The surface this antibody covers is a largely helical patch on the F4B subunit of a formate dehydrogenase from Rhizobiaceae, where acidic side chains sit among alanines, leucines and isoleucines. The binder is an Fv, a pair of heavy-chain and light-chain variable domains, numbered sequentially along each chain.

Target: MSTAADIEAYFDLVAAHQRRDPALTPLQAGILSGADLGIATDTRTFARALGIAHALVLRELAALVERDVGIRIIRRDERTMRVFYAFNSDG

Starting binder: VH: EVQLVESGAEVKKPGSSVKVSCKASGGSKRGLIFSWVRQAPGQGLEWMGRIIPRYGVARYAQKFQGRVTITADESTSTAYMELSSLRSEDTAVYYCARLRIIKFVSVLDYWGQGTTVTVSS VL: QSALTQPASVSGSLGQSVTISCTGTSSDVGNLDSVSWYQQHPGKAPNLMIYDTNRASGVSNRFSGSKSGNTASLTISGLQAEDEADYYCSSLVKKETAVFGGGTKLTVL

Co-folded model of the target and the binder:
């Protein structure tokens, strides 16, 4: 089973994000990296890709959005608790 | 939808260096990754390396480590591949290609037209 | 030598099916979880055809990918003249991000 953690580009991006912003947790940098690569732009897809708990991703995304680092929530699915996110500007 | 356009053909002497450019247009800059692949006359495809322009992070095939340098300019969506200490066996067509990750598979979904580099005295 | 082994050539008659194999070697065994297939006509850049067992966008359903053990296969059914080309498999290997097989020349008889 392949995961985002098996992709060297993902790891390179996690490291790059953390170098630019040392306050990011590894999972927060991972959320940004997954969005950069188009691997995942919602919390459940990302949780599945990493093999981690959805609740943890929800918590880390909330913390990330509070920091105003250029990512925002665009939609929530109340039935599945899935949260969709995007970068504030294309570029 | 995405186009990759490479720089023109080059004729080089042994011992010199060559730098090939590749400009992407028509796609999003976020997540853009360039790979470089070469093909000697009558031979197969040979992966050389790739770069993530947004962060300047490059990886190289072991065969080319030390002789190849891949750089990029995110603002112009352009990648560069420089191969040094050229030999006649470096005569090849040099392709750039966009690397995408689809369902966790790394693929080269768009290719440039190729740049012919001829190394002769 | 590539870590991925392909036959140098295969042939088939118009309207028939042909299968091209791609096998990981023992010296630096490739991971066949992420095999992709490329078609290259003479003088042209390669085109992505298959990633894992999925067709790339716009690729005819005559092309299919499969895998079993350490071997991935590309099957082309209903052979047409334009299918005559070189075919390459590619996979991720632990020491490098990608590698190509040696290529297979398909001749349509």
């Amino acid at each position: 089973m392949s995961t985002a953690a098996d992709i060297e580009a993902y790891f390179d991006l996690v490291a790059a994000h953390q170098r630019r912003d040392p306050a990011l947790t590894p999972l927060q940098a991972g959320i940004l990296s997954g969005a950069d690569l188009g691997i995942a732009t919602d919390t459940r897809t990302f949780a599945r890709a990493l093999g981690i708990a959805h609740a943890l991703v929800l918590r880390e995304l909330a913390a990330l959005v509070e920091r105003d680092v250029g990512i925002r929530i665009i939609r929530r699915d109340e039935r599945t608790m899935r949260v969709f996110y995007a970068f504030n500007s294309d570029g | 939808e995405v186009q990759l356009v490479e720089s023109g053909a080059e004729v080089k002497k042994p011992g010199s260096s060559v730098k090939v450019s590749c400009k992407a247009s028509g796609g999003s800059k976020r997540g853009l990754i360039f790979s470089w692949v070469r093909q000697a006359p009558g031979q197969g495809l040979e992966w050389m390396g790739r770069i993530i322009p947004r962060y300047g992070v490059a990886r190289y095939a072991q065969k080319f480590q030390g002789r190849v340098t891949i750089t990029a300019d995110e603002s112009t969506s352009t990648a560069y591949m420089e191969l040094s200490s050229l030999r006649s066996e470096d005569t090849a067509v040099y392709y750039c290609a966009r690397l995408r990750i689809i369902k966790f598979v790394s693929v080269l979904d768009y290719w440039g037209q190729g740049t012919t580099v001829t190394v002769s005295s | 030598q590539s870590a991925l082994t392909q036959p140098a050539s295969v042939s088939g008659s118009l309207g028939q099916s042909v299968t091209i194999s791609c096998t990981g070697t023992s010296s630096d065994v490739g991971n066949l979880d992420s095999v992709s297939w490329y078609q290259q006509h003479p003088g042209k850049a390669p085109n992505l055809m298959i990633y894992d067992t999925n067709r790339a966008s716009g690729v005819s359903n005559r092309f299919s990918g499969s895998k079993s053990g350490n071997t991935a296969s590309l099957t082309i059914s209903g052979l047409q003249a334009e299918d005559e080309a070189d075919y390459y498999c590619s996979s991720l290997v632990k020491k490098e991000t990608a590698v190509f097989g040696g290529g297979t020349k398909l001749t349509v008889l």

At the outset, the heavy-chain binding loops (CDRs) make the main contacts, pairing arginines with the target's acids and hydrophobic residues with its nonpolar ones. All structures and binding effects here come from computation, not measurement. Each step is compared with the parent sequence, the best design up to that point.

The first step is heavy-chain p.Phe104Tyr + light-chain p.Leu92His, which is predicted to leave the binder holding the target about as tightly. In CDR-H3, Phe104 rests against target Ser2, Ile39 and Ala49, while tyrosine keeps only Ala49. In CDR-L3, Leu92 grazes target Asp6, whereas histidine meets Ala5 and hydrogen-bonds to Glu8, which loses its salt bridge with heavy-chain Arg59. Gains and losses may cancel, and the parent sequence stays.

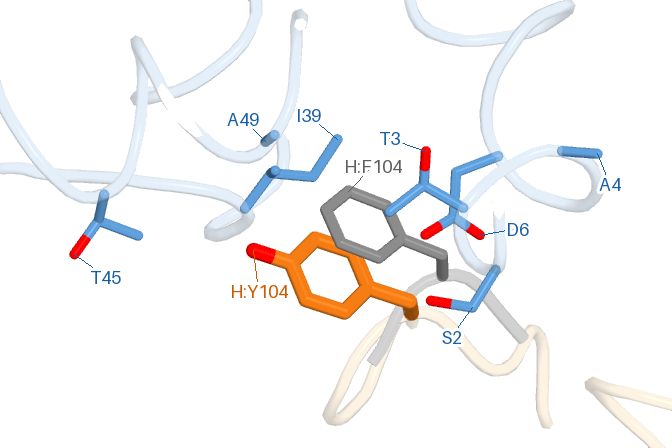
Heavy-chain p.Phe104Tyr, with the old side chain gray, the new one orange, and target residues including Ser2, Ile39 and Ala49 blue. These views use one predicted model apiece and draw its polar contacts as dashes; the text follows the consensus of the predictions, so the two can differ.

Assuming the binder acquires heavy-chain p.Arg30Lys + p.Arg54Gln, the complex is predicted to be far less stable. Arg30, in CDR-H1, lies against target Phe87 and forms a salt bridge with Asp36; Arg54, in CDR-H2, hydrogen-bonds to target Arg20 and Gly91. The variant cannot be placed reliably, so the cause could be lysine's shorter reach, the loss of Arg54, or both.

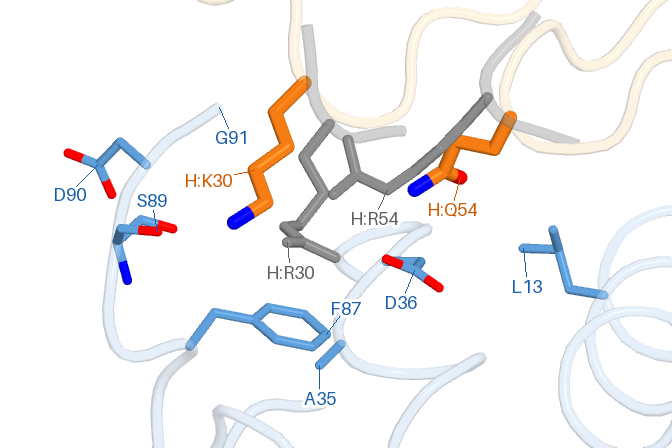
Heavy-chain p.Arg30Lys + p.Arg54Gln laid onto the earlier pose, near target Asp36, Phe87 and Gly91.

The variant with heavy-chain p.Phe104Tyr alone is predicted to bind less avidly than the parent sequence. No dependable structure emerges, but the added hydroxyl may sit poorly by nonpolar target Ile39 and Ala49. This hints that light-chain His92 compensates for the tyrosine in the first step.

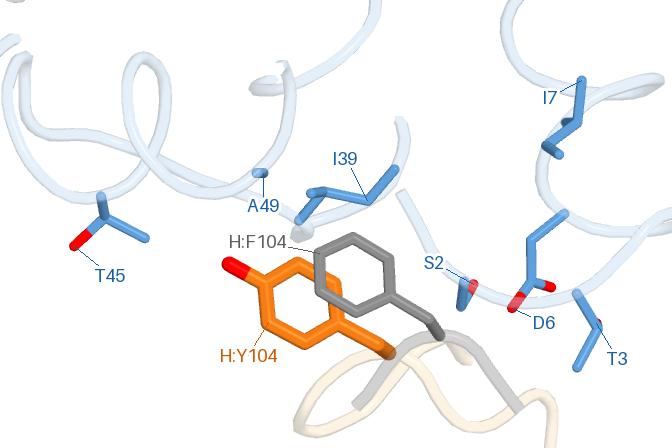
Heavy-chain p.Phe104Tyr among target residues including Ile7, Ile39 and Ala49.

Modeling suggests that, upon heavy-chain p.Arg30Ser + p.Gly31Pro, the binder loses much of its affinity. Its placement is uncertain, though chemistry offers two explanations. Serine cannot replace arginine's salt bridge with target Asp36, and proline, rigid and lacking an amide hydrogen, may disrupt the backbone hydrogen bond that Gly31 makes with that same residue.

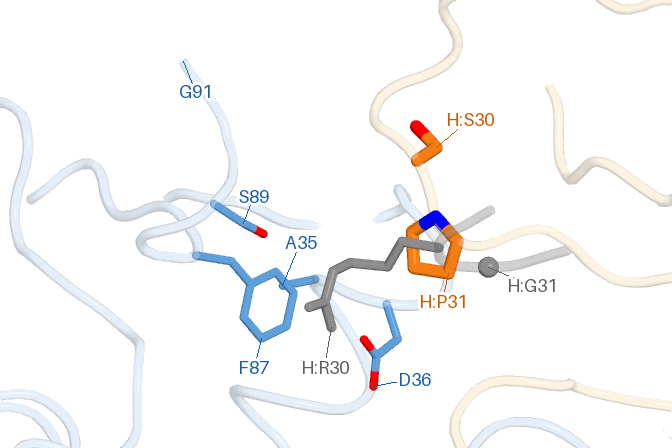
Heavy-chain p.Arg30Ser + p.Gly31Pro beside target Ala35, Asp36 and Phe87.

Light-chain p.Leu92Tyr + p.Thr97Pro is expected to leave the binder holding the target more tightly. Where leucine only brushes target Asp6, Tyr92 spreads over Ala4, Ala5, Ile7 and Glu8 and hydrogen-bonds to Glu8. Pro97, also in CDR-L3, settles against target Asp6, where threonine has no lasting contact.

Heavy-chain Arg50 gains a salt bridge with target Asp6, and heavy-chain Phe104 and Ser106 gain hydrogen bonds to the target backbone, although heavy-chain Arg59 lets go of Glu8. The pair seems to seat the target's N-terminal stretch against both chains, and both substitutions are carried forward.

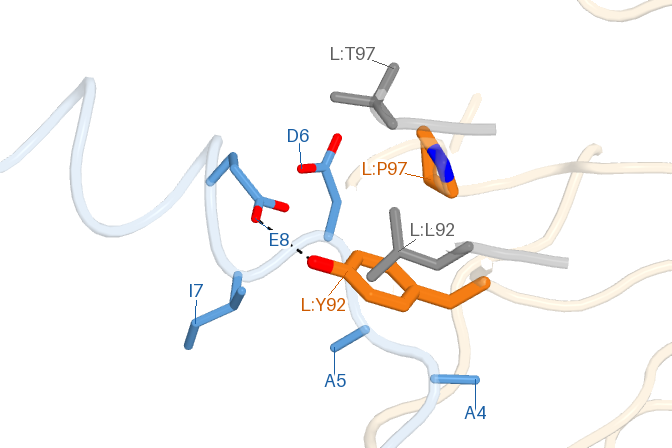
Light-chain p.Leu92Tyr + p.Thr97Pro along target Ala4 through Glu8.

With heavy-chain p.Leu99Asp + p.Ser106Leu, both in CDR-H3, the complex is expected to be far less stable, and no trustworthy arrangement is found. Leucine lacks the hydroxyl with which Ser106 bonds to the backbone of target Asp6. Leu99 has no persistent target contact, but a charge there could disturb the loop itself.

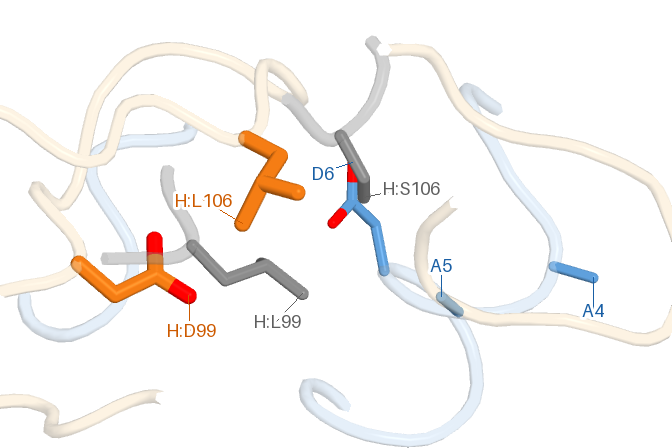
Heavy-chain p.Leu99Asp + p.Ser106Leu with target Ala4, Ala5 and Asp6.

The heavy-chain p.Gly31Arg + p.Ile52Tyr variant is predicted to bind more avidly than the parent sequence. Gly31 by now only skims target Asp36, while arginine lies along Leu37 and Gly38. In CDR-H2, Tyr52 keeps isoleucine's contact with target Leu13, trades Ala9 for Leu37 and adds a hydrogen bond to the Asp36 backbone.

Heavy-chain Phe104 also gains contact with target Ala5 and Ile7, and its backbone bond moves from Ala5 to Asp6, whose backbone heavy-chain Ser106 releases. The larger side chains plausibly fill space around target Leu37, and both join the parent sequence.

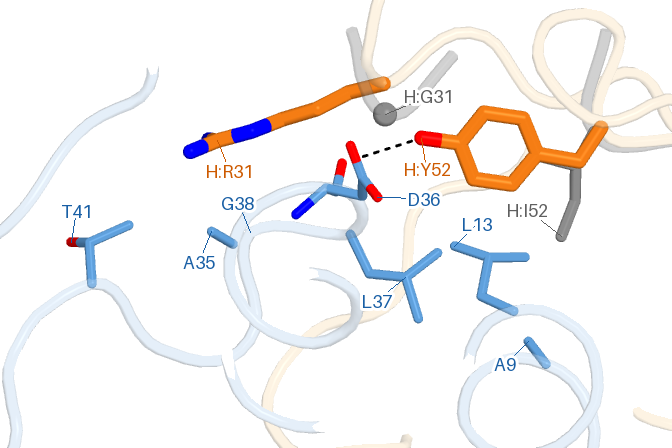
Heavy-chain p.Gly31Arg + p.Ile52Tyr near target Leu13, Asp36, Leu37 and Gly38.

Upon heavy-chain p.Ser106Arg + light-chain p.Gly30Tyr, modeling suggests a large loss of affinity. Ser106 still hydrogen-bonds to target Asp6, and arginine, despite its complementary charge, may be too large there. Gly30, in CDR-L1, has no regular target contact, but without a reliable structure its replacement cannot be cleared of blame.

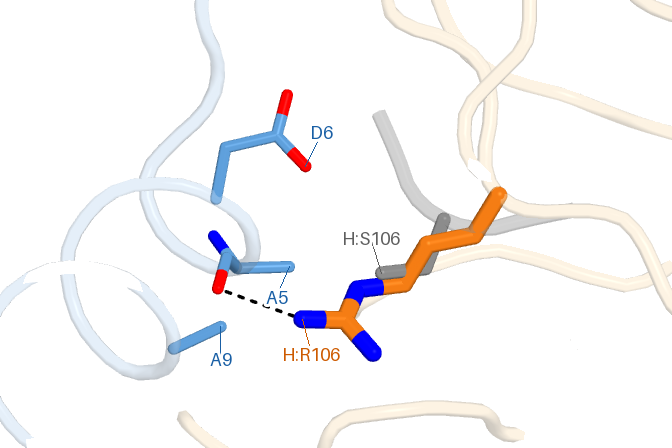
Heavy-chain p.Ser106Arg beside target Ala5, Asp6 and Ala9.

Heavy-chain p.Arg30Ile + p.Ser106Tyr is computed to leave the binder attached far less tightly. Its position on the target is again unresolved. Isoleucine can make neither arginine's salt bridge with target Asp36 nor its hydrogen bond to the Ser89 backbone, and tyrosine may crowd the spot where serine meets target Asp6.

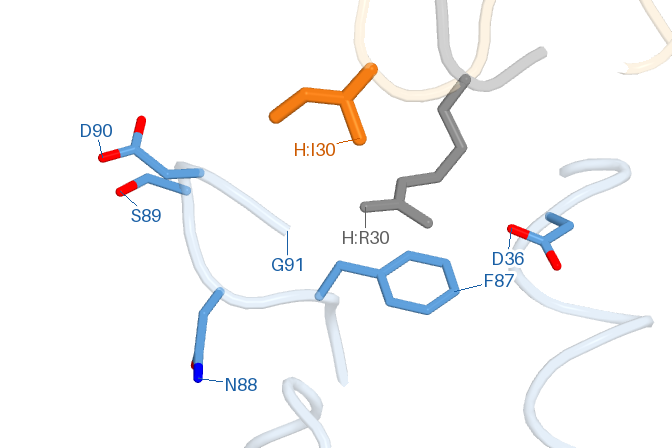
Heavy-chain p.Arg30Ile near target Asp36, Phe87, Ser89 and Asp90.

If the binder acquires light-chain p.Lys95Arg, the complex is predicted to be about as stable as before. This CDR-L3 lysine already touches target Glu8, and arginine adds a salt bridge to it. However, backbone hydrogen bonds rearrange around CDR-H3, and heavy-chain Phe104 loses its packing against target Ala5 and Ile7, perhaps offsetting the gain. Lysine stays.

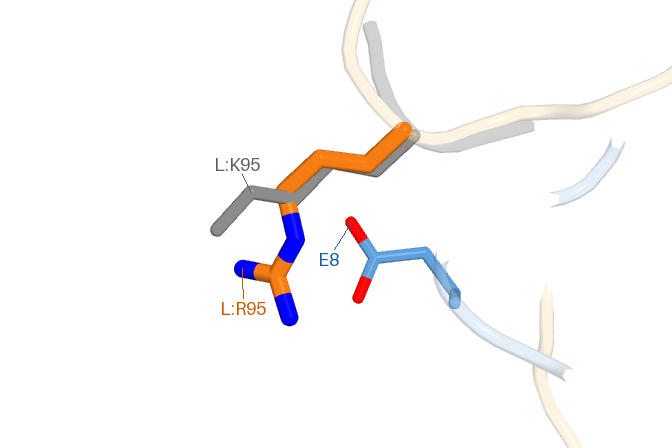
Light-chain p.Lys95Arg next to target Glu8.

The light-chain p.Ser34Leu variant is expected to bind about as well as the parent sequence. Serine, in CDR-L1, just reaches target Ala4, while leucine leans on both Ala4 and Ala5. Covering these small side chains apparently adds little, and the substitution is not kept.

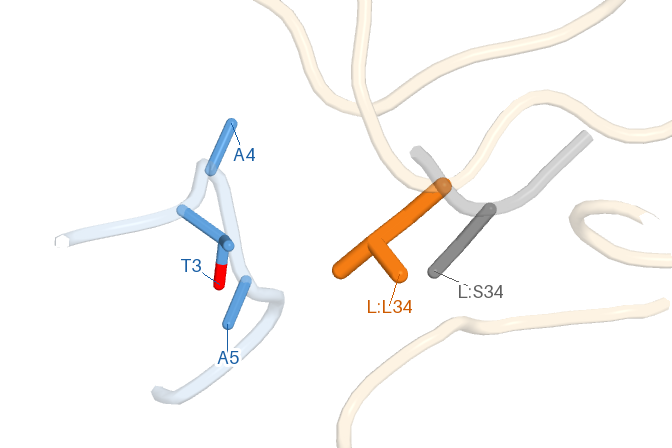
Light-chain p.Ser34Leu with target Thr3, Ala4 and Ala5.

Modeling suggests that, upon heavy-chain p.Ala58Ile, the binder gains affinity. The contacts do not explain why: neither residue at this CDR-H2 position steadily touches the target, and heavy-chain Arg50 even loses its salt bridge with target Asp12. An effect on loop shape is possible. Ile58 enters the parent sequence.

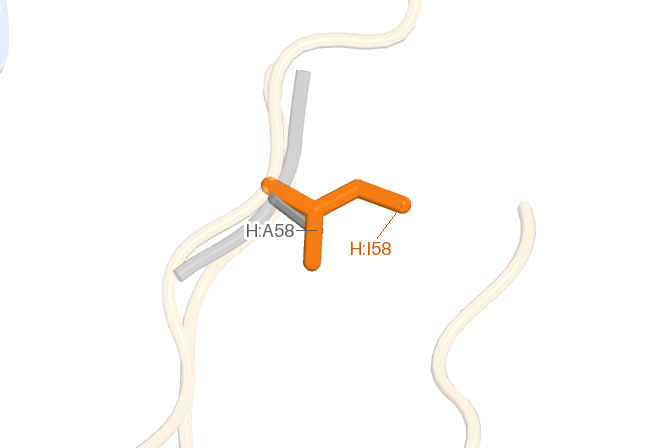
Heavy-chain p.Ala58Ile, with no target residue close enough to draw.

Heavy-chain p.Tyr52Phe is predicted to leave the binder holding the target less tightly. Phenylalanine still meets target Leu13 and Leu37 and picks up Ala9, but loses both the contact with Asp36 and the hydrogen bond to its backbone. Heavy-chain Arg30 also stops packing against that aspartate, while heavy-chain Arg50 regains target Asp12. Since only a hydroxyl is removed, its hydrogen bond appears to matter, and tyrosine stays.

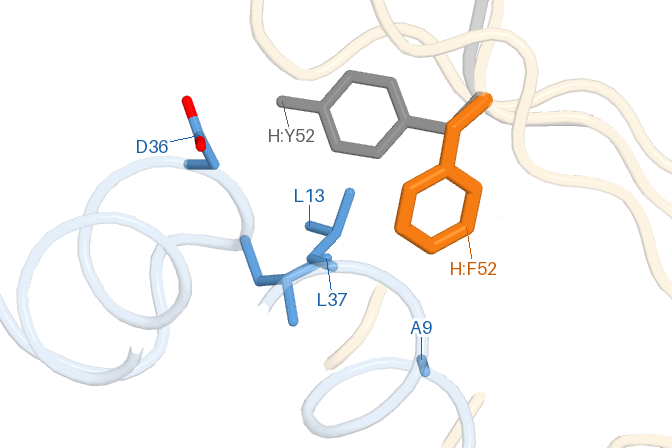
Heavy-chain p.Tyr52Phe among target Ala9, Leu13, Asp36 and Leu37.

Assuming the binder takes on heavy-chain p.Arg30Tyr + light-chain p.Ser91Arg, the complex is expected to be far less stable. Arg30 at this point bridges to target Asp36 and Asp90 and rests on Phe87; tyrosine touches only Gly38. Heavy-chain Arg31 leaves target Gly38 to pair with Asp36, and light-chain Pro97 parts from target Asp6. Neither residue at light-chain position 91 keeps up a target contact, so any effect there is presumably indirect.

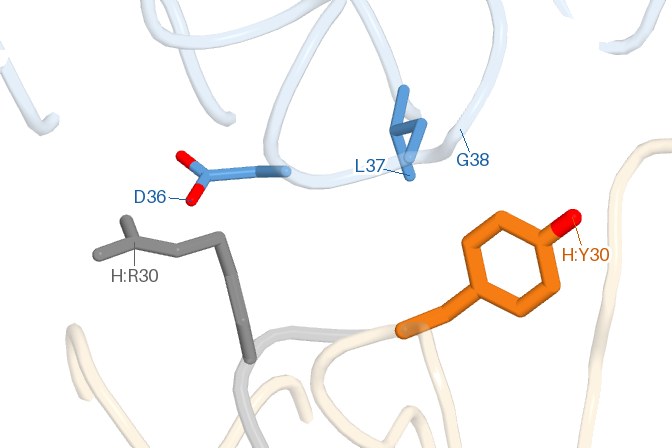
Heavy-chain p.Arg30Tyr near target Asp36, Leu37 and Gly38, with the old binder laid onto the new pose.

The heavy-chain p.Arg31Ala + light-chain p.Tyr92Ser variant is predicted to bind less avidly than the parent sequence. Alanine gives up target Leu37 and Gly38 and scarcely reaches Asp36. Serine keeps target Asp6 but loses Ala4, Ala5 and the hydrogen bond to Glu8. Heavy-chain Arg50 and light-chain Lys95 and Pro97 lose packing too, though heavy-chain Arg59 regains its bridge to target Glu8. Shrinking both side chains seems to loosen the fit.

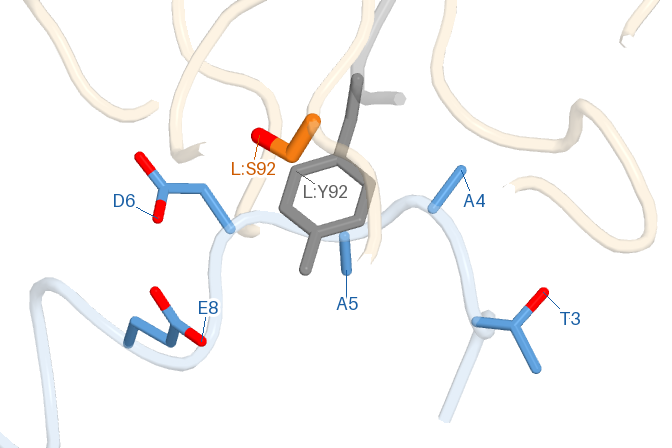
Light-chain p.Tyr92Ser beside target Ala4, Ala5, Asp6 and Glu8.

Upon heavy-chain p.Arg30Tyr + p.Arg31Lys, the modeled affinity falls sharply. Tyr30 only grazes target Ser89, while Lys31 abandons Leu37 and Gly38 to take over Asp36, Phe87 and Asp90. Elsewhere, heavy-chain Phe104 loses target Tyr10, light-chain Tyr92 its bond to target Glu8, and light-chain Pro97 its contact with target Asp6. Supplying the charge from the neighboring position may pull the rest of the interface out of line.

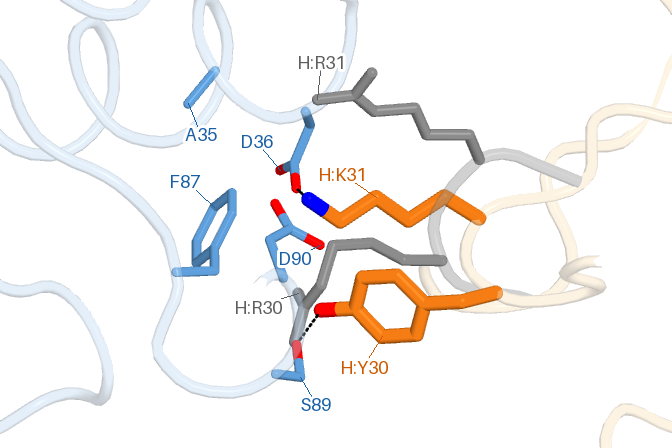
Heavy-chain p.Arg30Tyr + p.Arg31Lys near target Asp36, Phe87, Ser89 and Asp90, with the old binder laid onto the new pose.

The best design overall carries heavy-chain p.Gly31Arg + p.Ile52Tyr + p.Ala58Ile and light-chain p.Leu92Tyr + p.Thr97Pro. It is predicted to bind far better than the starting binder, with moderate confidence in the modeled interface.

Final binder: VH: EVQLVESGAEVKKPGSSVKVSCKASGGSKRRLIFSWVRQAPGQGLEWMGRIYPRYGVIRYAQKFQGRVTITADESTSTAYMELSSLRSEDTAVYYCARLRIIKFVSVLDYWGQGTTVTVSS VL: QSALTQPASVSGSLGQSVTISCTGTSSDVGNLDSVSWYQQHPGKAPNLMIYDTNRASGVSNRFSGSKSGNTASLTISGLQAEDEADYYCSSYVKKEPAVFGGGTKLTVL

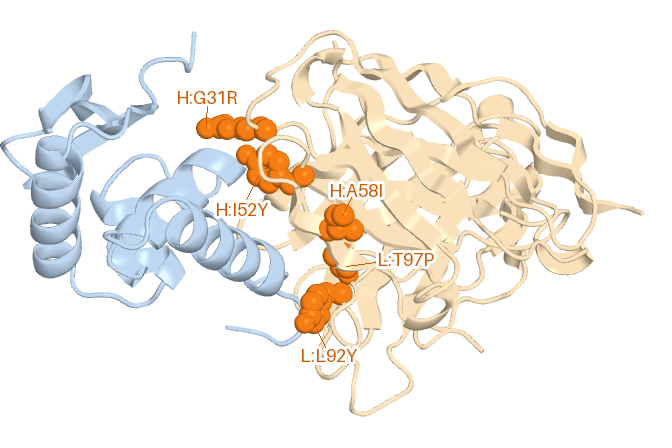
The whole final complex, with the target pale blue, the binder pale orange and side chains that differ from the start as orange spheres.

The predictions favor a binder that grips two parts of this target. Around target Asp36 and Leu37, they favor arginine at heavy-chain 30, reaching target Asp36, Phe87 and Asp90, and tyrosine at heavy-chain 52, whose ring covers leucines while its hydroxyl finds the backbone. Heavy-chain Arg31 extends that cover, though it is never tested alone. Along the target's N-terminal stretch, they favor phenylalanine at heavy-chain 104, a small hydrogen-bonding residue at heavy-chain 106, and light-chain Tyr92 together with Pro97. Heavy-chain Arg50 and Arg59 supply positive charge for target Asp6 and Asp12, and heavy-chain Ile58 is preferred without any steady contact.

They argue against adding a hydroxyl at heavy-chain 104 or removing the one at 52. Every variant that replaces heavy-chain Arg30 or enlarges heavy-chain Ser106 is also predicted to bind far worse, although each carries a second substitution. An extra salt bridge or nonpolar touch need not improve predicted binding, so judge each new contact by what happens to the rest of the interface.